The target is molybdopterin-guanine dinucleotide biosynthesis protein B from Chloroflexota, possibly a single domain of it. The binding site comprises the ends of two helices and the neighboring loops, including the C-terminal tail.

Target sequence: MNTPPIIAIVGRSGSGKTTFMEKLIPELKARGWRVGVIKHHGHTSPLDQPGKDTWRHAEAGADRVAIASSVELALFERLSRCPAPTEIVARFFTDMDIILAEGYRQSELPKIEICRAARSSELLCEPDELLAIMSDLRFPISVPQFDLEDVAGVADLIEARFLNSGSA

The starting design is a helical minibinder of 83 residues: SKEEKLAEVLRRLAAFLRREGVSEDDIERRAKRVAYNYEKALRENPGATVPELFEAGIRFAFVNLDEEIARKAKALVRRLARQ

A model of the two together, with the target as the first chain:
């Protein structure tokens, strides 16, 4: 069984990572892909809202808490360290076609960097870490480069590089 | 028309996949992949033949599907495209 490919979306704070993902997700879904998302959260504070029943269960010492309705499931789990994105995907995302990871700059994942001139003229990543760059600037490197609005072009690249095996 | 042919082939493909035990949700997603790429190929080359359009349509359609089912599905689509 193959785990789905994971692609990191990276960029400086305020570069538009979340805004780009909000456009890429529906683009991939309209093309017929199941899309999972993971996000690196750098805080050590609880993700659940203090005072909720589930939060109180976790504070009482529950190692894992789930809440479910007819339409939604949320799961909270006590961790001693941040899991690798591949660990998260292997546990929870095996039925997805593609995973988009917001952040994870320091991971070994292939990366799409969002770079806006208004925020910085310098890339975060080395060229050999990058699958692509989305920017209103152009860089003198051979990495594929897309205008900030070219969501369809990035989706095409993702399909060609990660989603074509088994169709031939 | 090329639109009518797409709809006919998708209907036949869905029936085949259903018989093979593929879930309705997954059938719908795979049909979206076929339709998206067929229509994109047609926009990019209005003169493309129906077999050419379906080659584009199936390029990604059966990713992560059982290998034997995928092979049979591709063969079905190719056969229908030539009719």
């Amino acid at each position: 069984m193959n785990t789905p490919p994971i692609i990191a979306i990276v960029g400086r704070s305020g570069s538009g990572k979340t805004t780009f993902m909000e456009k890429l997700i529906p683009e991939l879904k309209a093309r017929g892909w199941r899309v999972g998302v993971i996000k690196h959260h750098g805080h050590t504070s609880p993700l659940d809202q203090p005072g909720k029943d589930t939060w109180r269960h976790a504070e009482a010492g529950a190692d894992r808490v789930a809440i479910a309705s007819s339409v939604e499931l949320a799961l909270f789990e006590r961790l001693s360290r941040c899991p690798a994105p591949t660990e998260i995907v292997a546990r929870f995302f095996t039925d997805m076609d593609i995973i988009l990871a917001e952040g994870y700059r320091q991971s070994e994942l292939p990366k799409i960097e969002i770079c806006r001139a208004a925020r910085s003229s310098e890339l975060l990543c080395e060229p050999d870490e990058l699958l692509a760059i989305m920017s209103d600037l152009r860089f003198p490197i051979s990495v594929p480069q897309f205008d900030l609005e070219d969501v369809a072009g990035v989706a095409d690249l993702i399909e060609a590089r990660f989603l074509n095996s088994g169709s031939a | 028309s090329k639109e009518e042919k797409l709809a006919e082939v998708l209907r036949r493909l869905a029936a085949f996949l259903r018989r093979e035990g593929v879930s309705e949700d997954d059938i719908e997603r795979r049909a979206k992949r076929v339709a998206y790429n067929y229509e994109k190929a047609l926009r990019e080359n209005p003169g493309a033949t129906v077999p050419e359009l379906f080659e584009a349509g199936i390029r990604f359609a059966f990713v992560n599907l059982d290998e034997e089912i995928a092979r049979k599905a591709k063969a079905l689509v190719r056969r229908l495209a030539r009719q």

The binder's second helix lies against the target loop containing Gly32 and Trp33, while binder Phe60, in the third helix, and Val63, just beyond it, also rest on that tryptophan. Each mutant is made from and compared with the best design so far, called the reference. All structures and effects described here are computed from models of the binding interface, not measured.

The first mutant, Lys32Ala/Tyr36Phe, is predicted to bind much worse than the starting design. In the reference, binder Lys32 rests against target Gly32, and binder Tyr36 both lies against target Arg31 and hydrogen-bonds to it. Alanine shortens the first side chain, and phenylalanine removes the hydroxyl from the second. Either loss could matter, but the mutant cannot be placed reliably on the target, so its contacts are unknown.

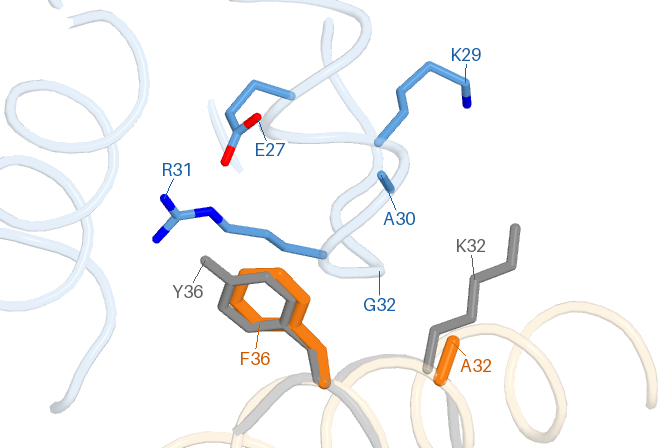
Lys32Ala/Tyr36Phe is overlaid on the reference pose near target Arg31 and Gly32, with old side chains in gray, new ones in orange and target residues in blue. Only one of the repeated predictions is pictured each time, with dashes for its possible hydrogen bonds; the text goes by what most predictions agree on, which may be fewer bonds.

Arg33Thr/Tyr36Asp is also predicted to bind far worse. Binder Arg33 normally hydrogen-bonds to the backbone of target Gly32, lies across Gly32 and Trp33, and forms a salt bridge with Asp97. Threonine has neither the reach nor the charge to do all this, and aspartate lacks the ring that Tyr36 presents to target Arg31. No dependable binding orientation emerges.

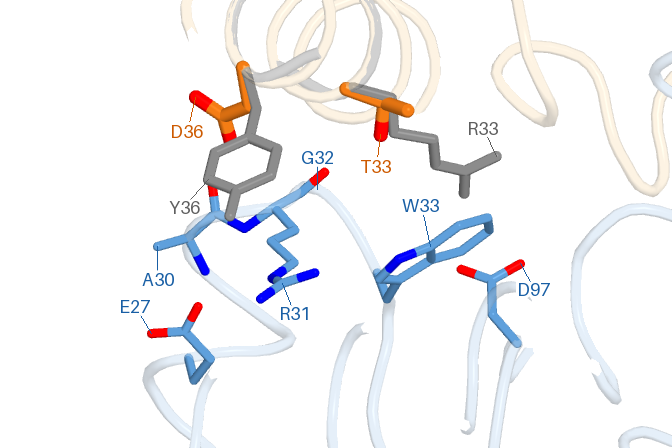
Arg33Thr/Tyr36Asp is overlaid on the reference pose beside target Arg31, Gly32, Trp33 and Asp97.

For Arg29Ile/Val63Asp, predicted binding is much worse, and the binder's position is uncertain. The mutant replaces an arginine that touches target Gly32 and Arg34, despite sharing the latter's charge. It also puts a carboxylate where valine meets target Trp33. Burying a charge against an aromatic ring is plausibly costly, although the two substitutions cannot be judged separately.

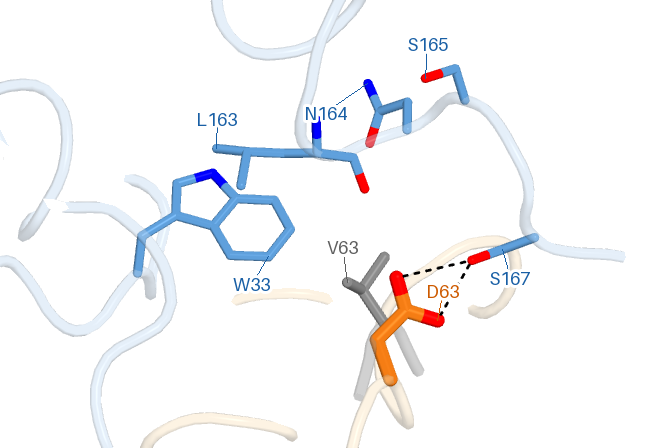
Val63Asp is shown with target Trp33, Leu163, Asn164 and Ser165.

The mutant Tyr36Ala/Phe62Tyr is predicted to bind far worse and yields no well-defined complex. Alanine removes both the ring and the hydroxyl with which binder Tyr36 can engage target Arg31. Binder Phe62 has no consistent target contact, so position 36 is the likelier cause, though an effect on the binder's own fold remains possible.

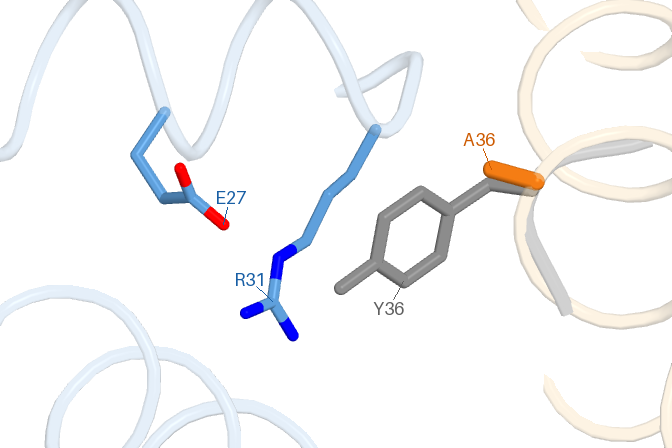
Tyr36Ala is superimposed on the reference pose near target Glu27 and Arg31.

Lys32Gln/Lys74Arg is predicted to bind about as well as the reference and is not retained. Glutamine rests on target Gly32 as lysine does, suggesting that this contact needs no positive charge. Binder position 74 merely shifts from grazing target Gly166 to grazing Ser165. A new hydrogen bond between binder Tyr36 and target Glu27 brings no evident net benefit.

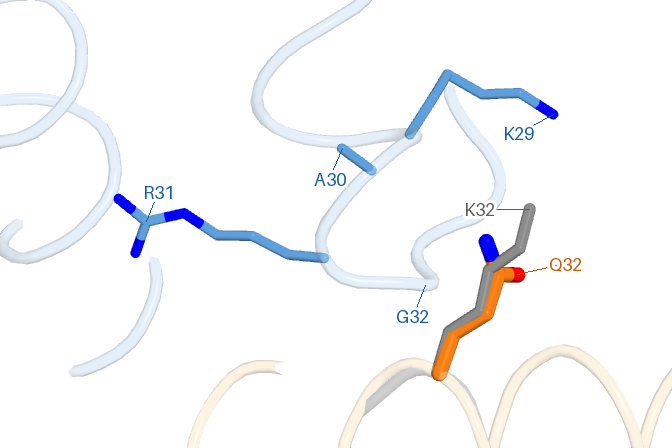
Lys32Gln is shown beside target Lys29, Ala30, Arg31 and Gly32.

With Lys32Met/Phe62Arg, the design is predicted to bind much worse, and its placement is unresolved. Methionine seems capable of the simple contact that lysine and glutamine make with target Gly32. The known contacts therefore do not explain the result. One possibility is that replacing binder Phe62 with a charged residue disturbs the packing of the third helix.

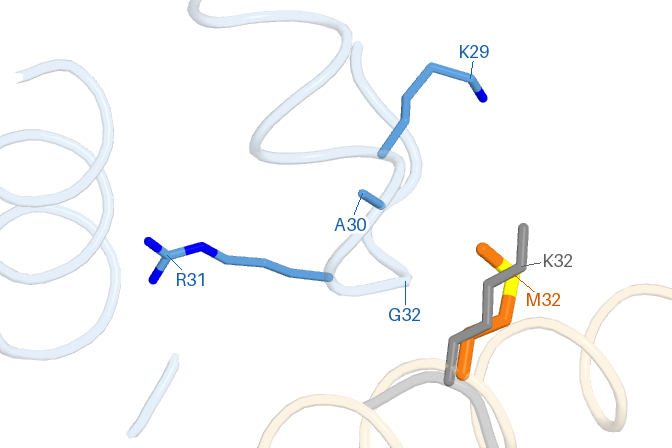
Lys32Met is shown with target Lys29 through Gly32.

Tyr36Gln/Lys40His is predicted to bind far worse, with no trustworthy model of the complex. Glutamine can form hydrogen bonds but offers target Arg31 no aromatic face. Binder Lys40 sits near that same arginine and pairs with target Asp156, a salt bridge that the shorter, mostly neutral histidine is unlikely to preserve.

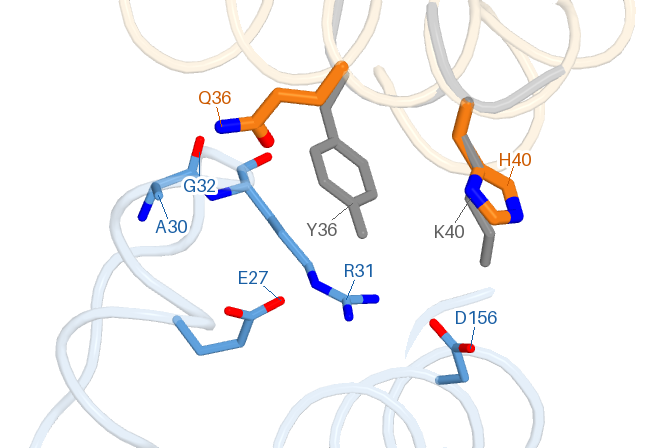
Tyr36Gln/Lys40His is overlaid on the reference pose near target Glu27, Arg31 and Asp156.

Much worse binding is likewise predicted for Arg33Ser/Lys40His, which finds no convincing position on the target. Serine is too short to span target Gly32 and Trp33 as arginine does. Together, the substitutions remove the binder's charged partners for target Asp97 and Asp156, a plausible source of the loss. The starting design remains the reference.

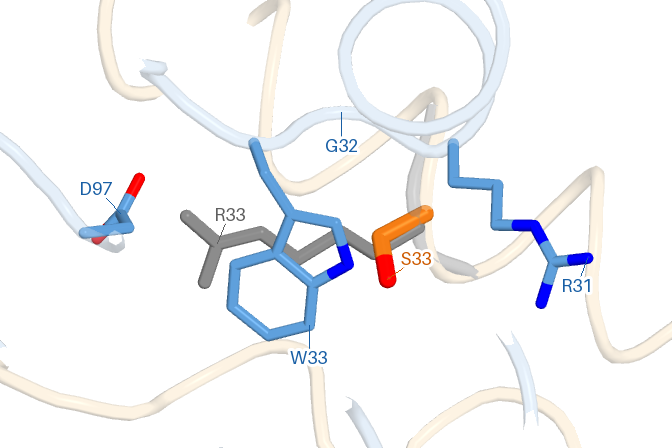
Arg33Ser is superimposed on the reference pose beside target Gly32, Trp33 and Asp97.

Glu39Arg/Leu76Phe is predicted to bind better and becomes the new reference. Neither position, in the binder's second and fourth helices respectively, touches the target consistently before or after substitution. Elsewhere, binder Asn64 gains a hydrogen bond to target Asp97. The benefit may be indirect, arising from altered charge or helix packing, and cannot be assigned to either substitution alone.

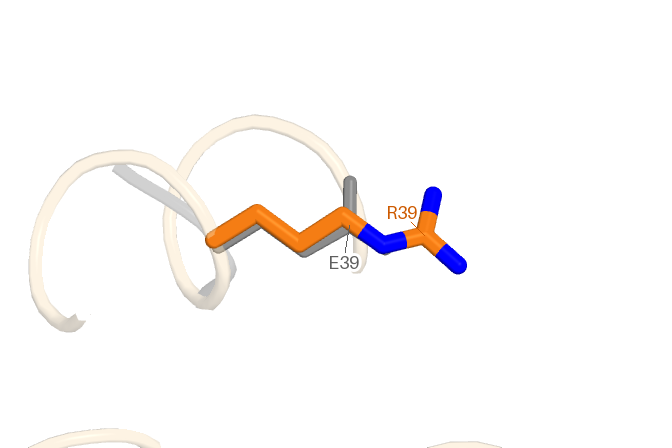
Glu39Arg is shown with no target residue near enough to be drawn.

Adding Asn37Lys/Glu67Pro gives a mutant that is predicted to bind better again, and both substitutions are carried forward. Binder Asn37 has no lasting target contact, whereas lysine forms salt bridges with target Asp156 and Glu159. These attractions plausibly outweigh its proximity to the positive target Arg31. Binder position 67, in the fourth helix, stays out of the interface, although proline could contribute by restricting the backbone.

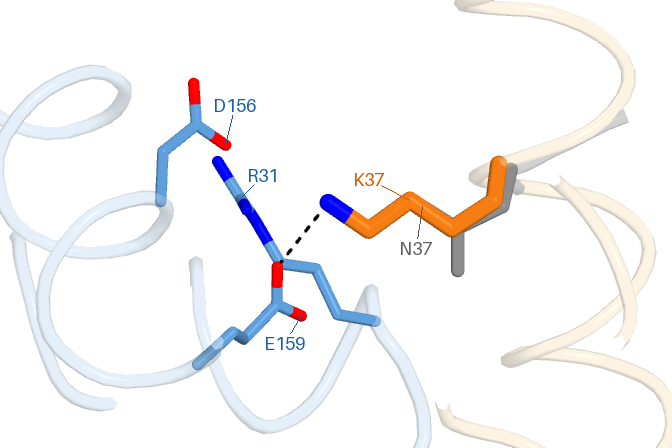
Asn37Lys is shown with target Arg31, Asp156 and Glu159.

Phe60Gln/Lys74Leu leaves predicted binding essentially unchanged, so the reference stands. Binder Phe60 nestles among target Trp33, Glu159, Leu163 and Asn164. Glutamine keeps the Trp33 contact and hydrogen-bonds to the backbone of Leu163, perhaps offsetting the reduced packing. Leucine gives up the hydrogen bond that binder Lys74 now makes to the backbone of target Gly166. The links from binder Lys37 to target Asp156 and from the binder's Arg59 backbone to target Ser165 also disappear, apparently at little net cost.

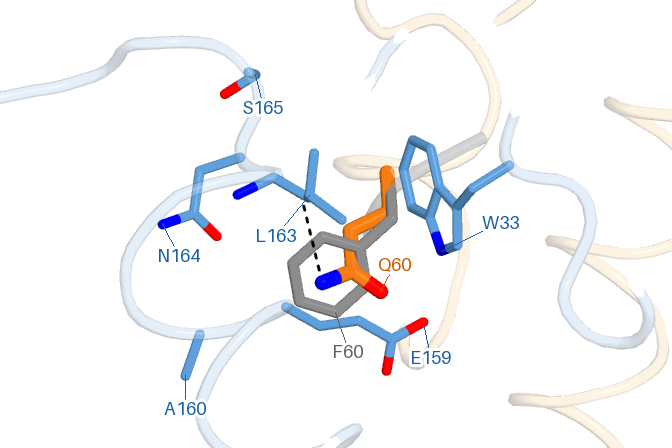
Phe60Gln is shown among target Trp33, Glu159, Leu163 and Asn164.

The mutant Lys32Leu/Arg33Ala is predicted to bind far worse and is set aside. In the reference, binder Arg33 has its original contacts plus a main-chain hydrogen bond to the backbone of target Arg31. Alanine could in principle keep that bond, and leucine might still touch target Gly32, yet no reliable complex is obtained. This points toward the loss of the arginine side chain.

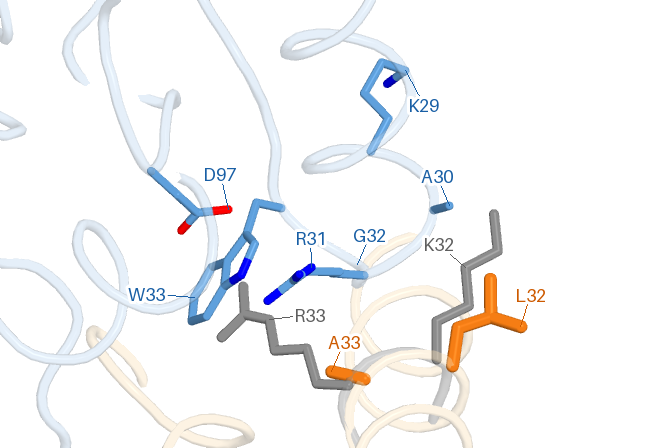
Lys32Leu/Arg33Ala is overlaid on the reference pose near target Arg31, Gly32, Trp33 and Asp97.

Better binding is predicted for Tyr38Phe/Phe60Tyr, which takes over as the reference. Binder Tyr60 keeps the contacts of phenylalanine with target Trp33, Glu159, Leu163 and Asn164, and neither residue at binder position 38 steadily engages the target. Target Ser165 gains a backbone-to-backbone hydrogen bond with binder Arg59 and a hydrogen bond with binder Lys74, while binder Lys37 loses its bridge to target Asp156. A better fit against the target's tail may explain the gain, but either substitution could be responsible.

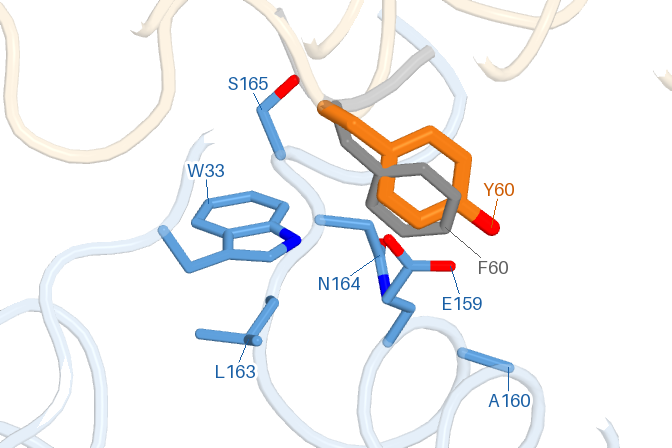
Phe60Tyr is shown among target Trp33, Glu159, Leu163, Asn164 and Ser165.

Arg33Gln/Arg78Lys is predicted to bind much worse and is not kept. Glutamine lies against target Arg31, Gly32 and Trp33 and retains the hydrogen bond to the Gly32 backbone, but the salt bridge to Asp97 and the main-chain bond to Arg31 are gone. Binder position 78 loses only a glancing contact with target Ala168. Elsewhere, binder Arg29 leaves target Gly32, and binder Arg59 loses its bond to the backbone of target Ser165. New links from binder Tyr36 and Lys40 to target Glu27 and Asp156, respectively, do not compensate. Because much of the local packing survives, the result suggests that the charge and reach of Arg33 matter.

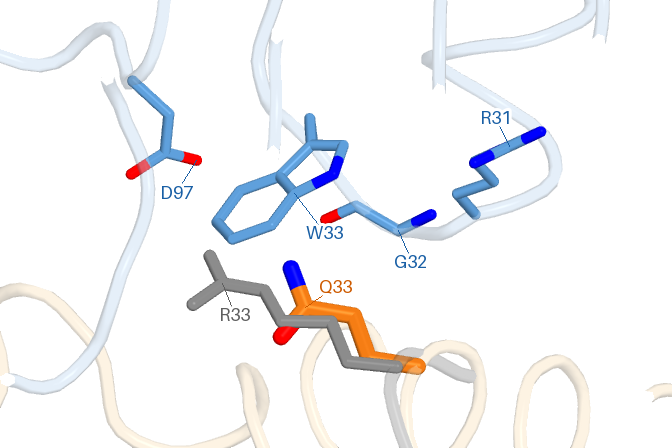
Arg33Gln is shown with target Arg31, Gly32, Trp33 and Asp97.

Arg33Trp/Lys37Tyr is predicted to bind far worse, leaving the reference unchanged. Aromatic residues replace the binder's salt-bridge partners for target Asp97 and Glu159, and the mutant has no clear binding orientation. Bulk appears to be a poor replacement for positive charge at one or both positions.

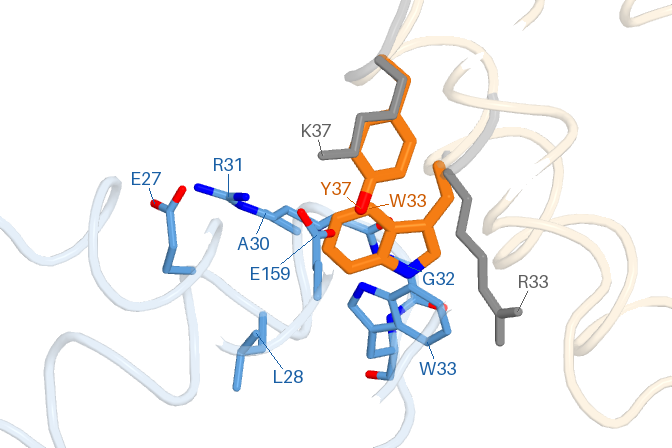
Arg33Trp/Lys37Tyr is overlaid on the reference pose near target Arg31, Gly32, Trp33 and Glu159.

The best design overall thus carries Asn37Lys/Tyr38Phe/Glu39Arg/Phe60Tyr/Glu67Pro/Leu76Phe. It is predicted to bind far better than the starting design, and its interface is modelled with confidence.

Final sequence: SKEEKLAEVLRRLAAFLRREGVSEDDIERRAKRVAYKFRKALRENPGATVPELFEAGIRYAFVNLDPEIARKAKAFVRRLARQ

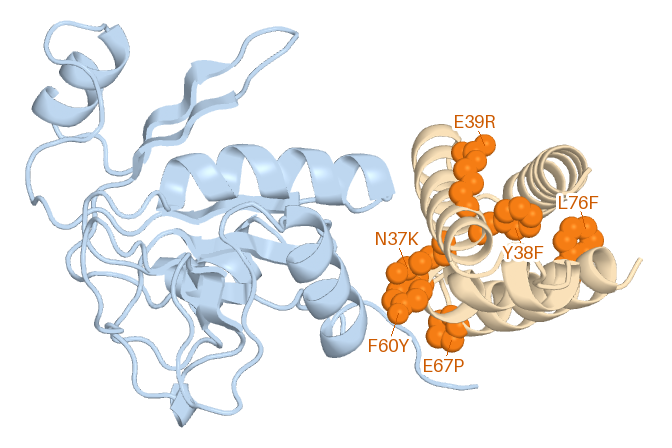
The whole final complex is shown with the target in pale blue, the binder in pale orange and the side chains that differ from the start as orange spheres.

Against this target, the predictions favor a binder helix that presents arginine at position 33 and tyrosine at position 36. The arginine lies across target Gly32 and Trp33 and reaches Asp97, while the tyrosine offers target Arg31 a ring and a hydrogen bond. Every mutant lacking either residue is predicted to bind far worse, although each also carries a second substitution. Lysine at binder position 37, facing target Glu159, appears favorable, and position 32 accepts lysine or glutamine.

The predictions also favor covering target Trp33 with binder positions 60 and 63. The best design uses tyrosine and valine, though phenylalanine and glutamine are accommodated at position 60. Around them, binder Asn64 hydrogen-bonds to target Asp97, and binder Lys74 and the Arg59 backbone hold target Ser165. The changes to avoid are replacing binder Arg33 or Tyr36 and, on thinner evidence, introducing charge at binder Phe62 or Val63.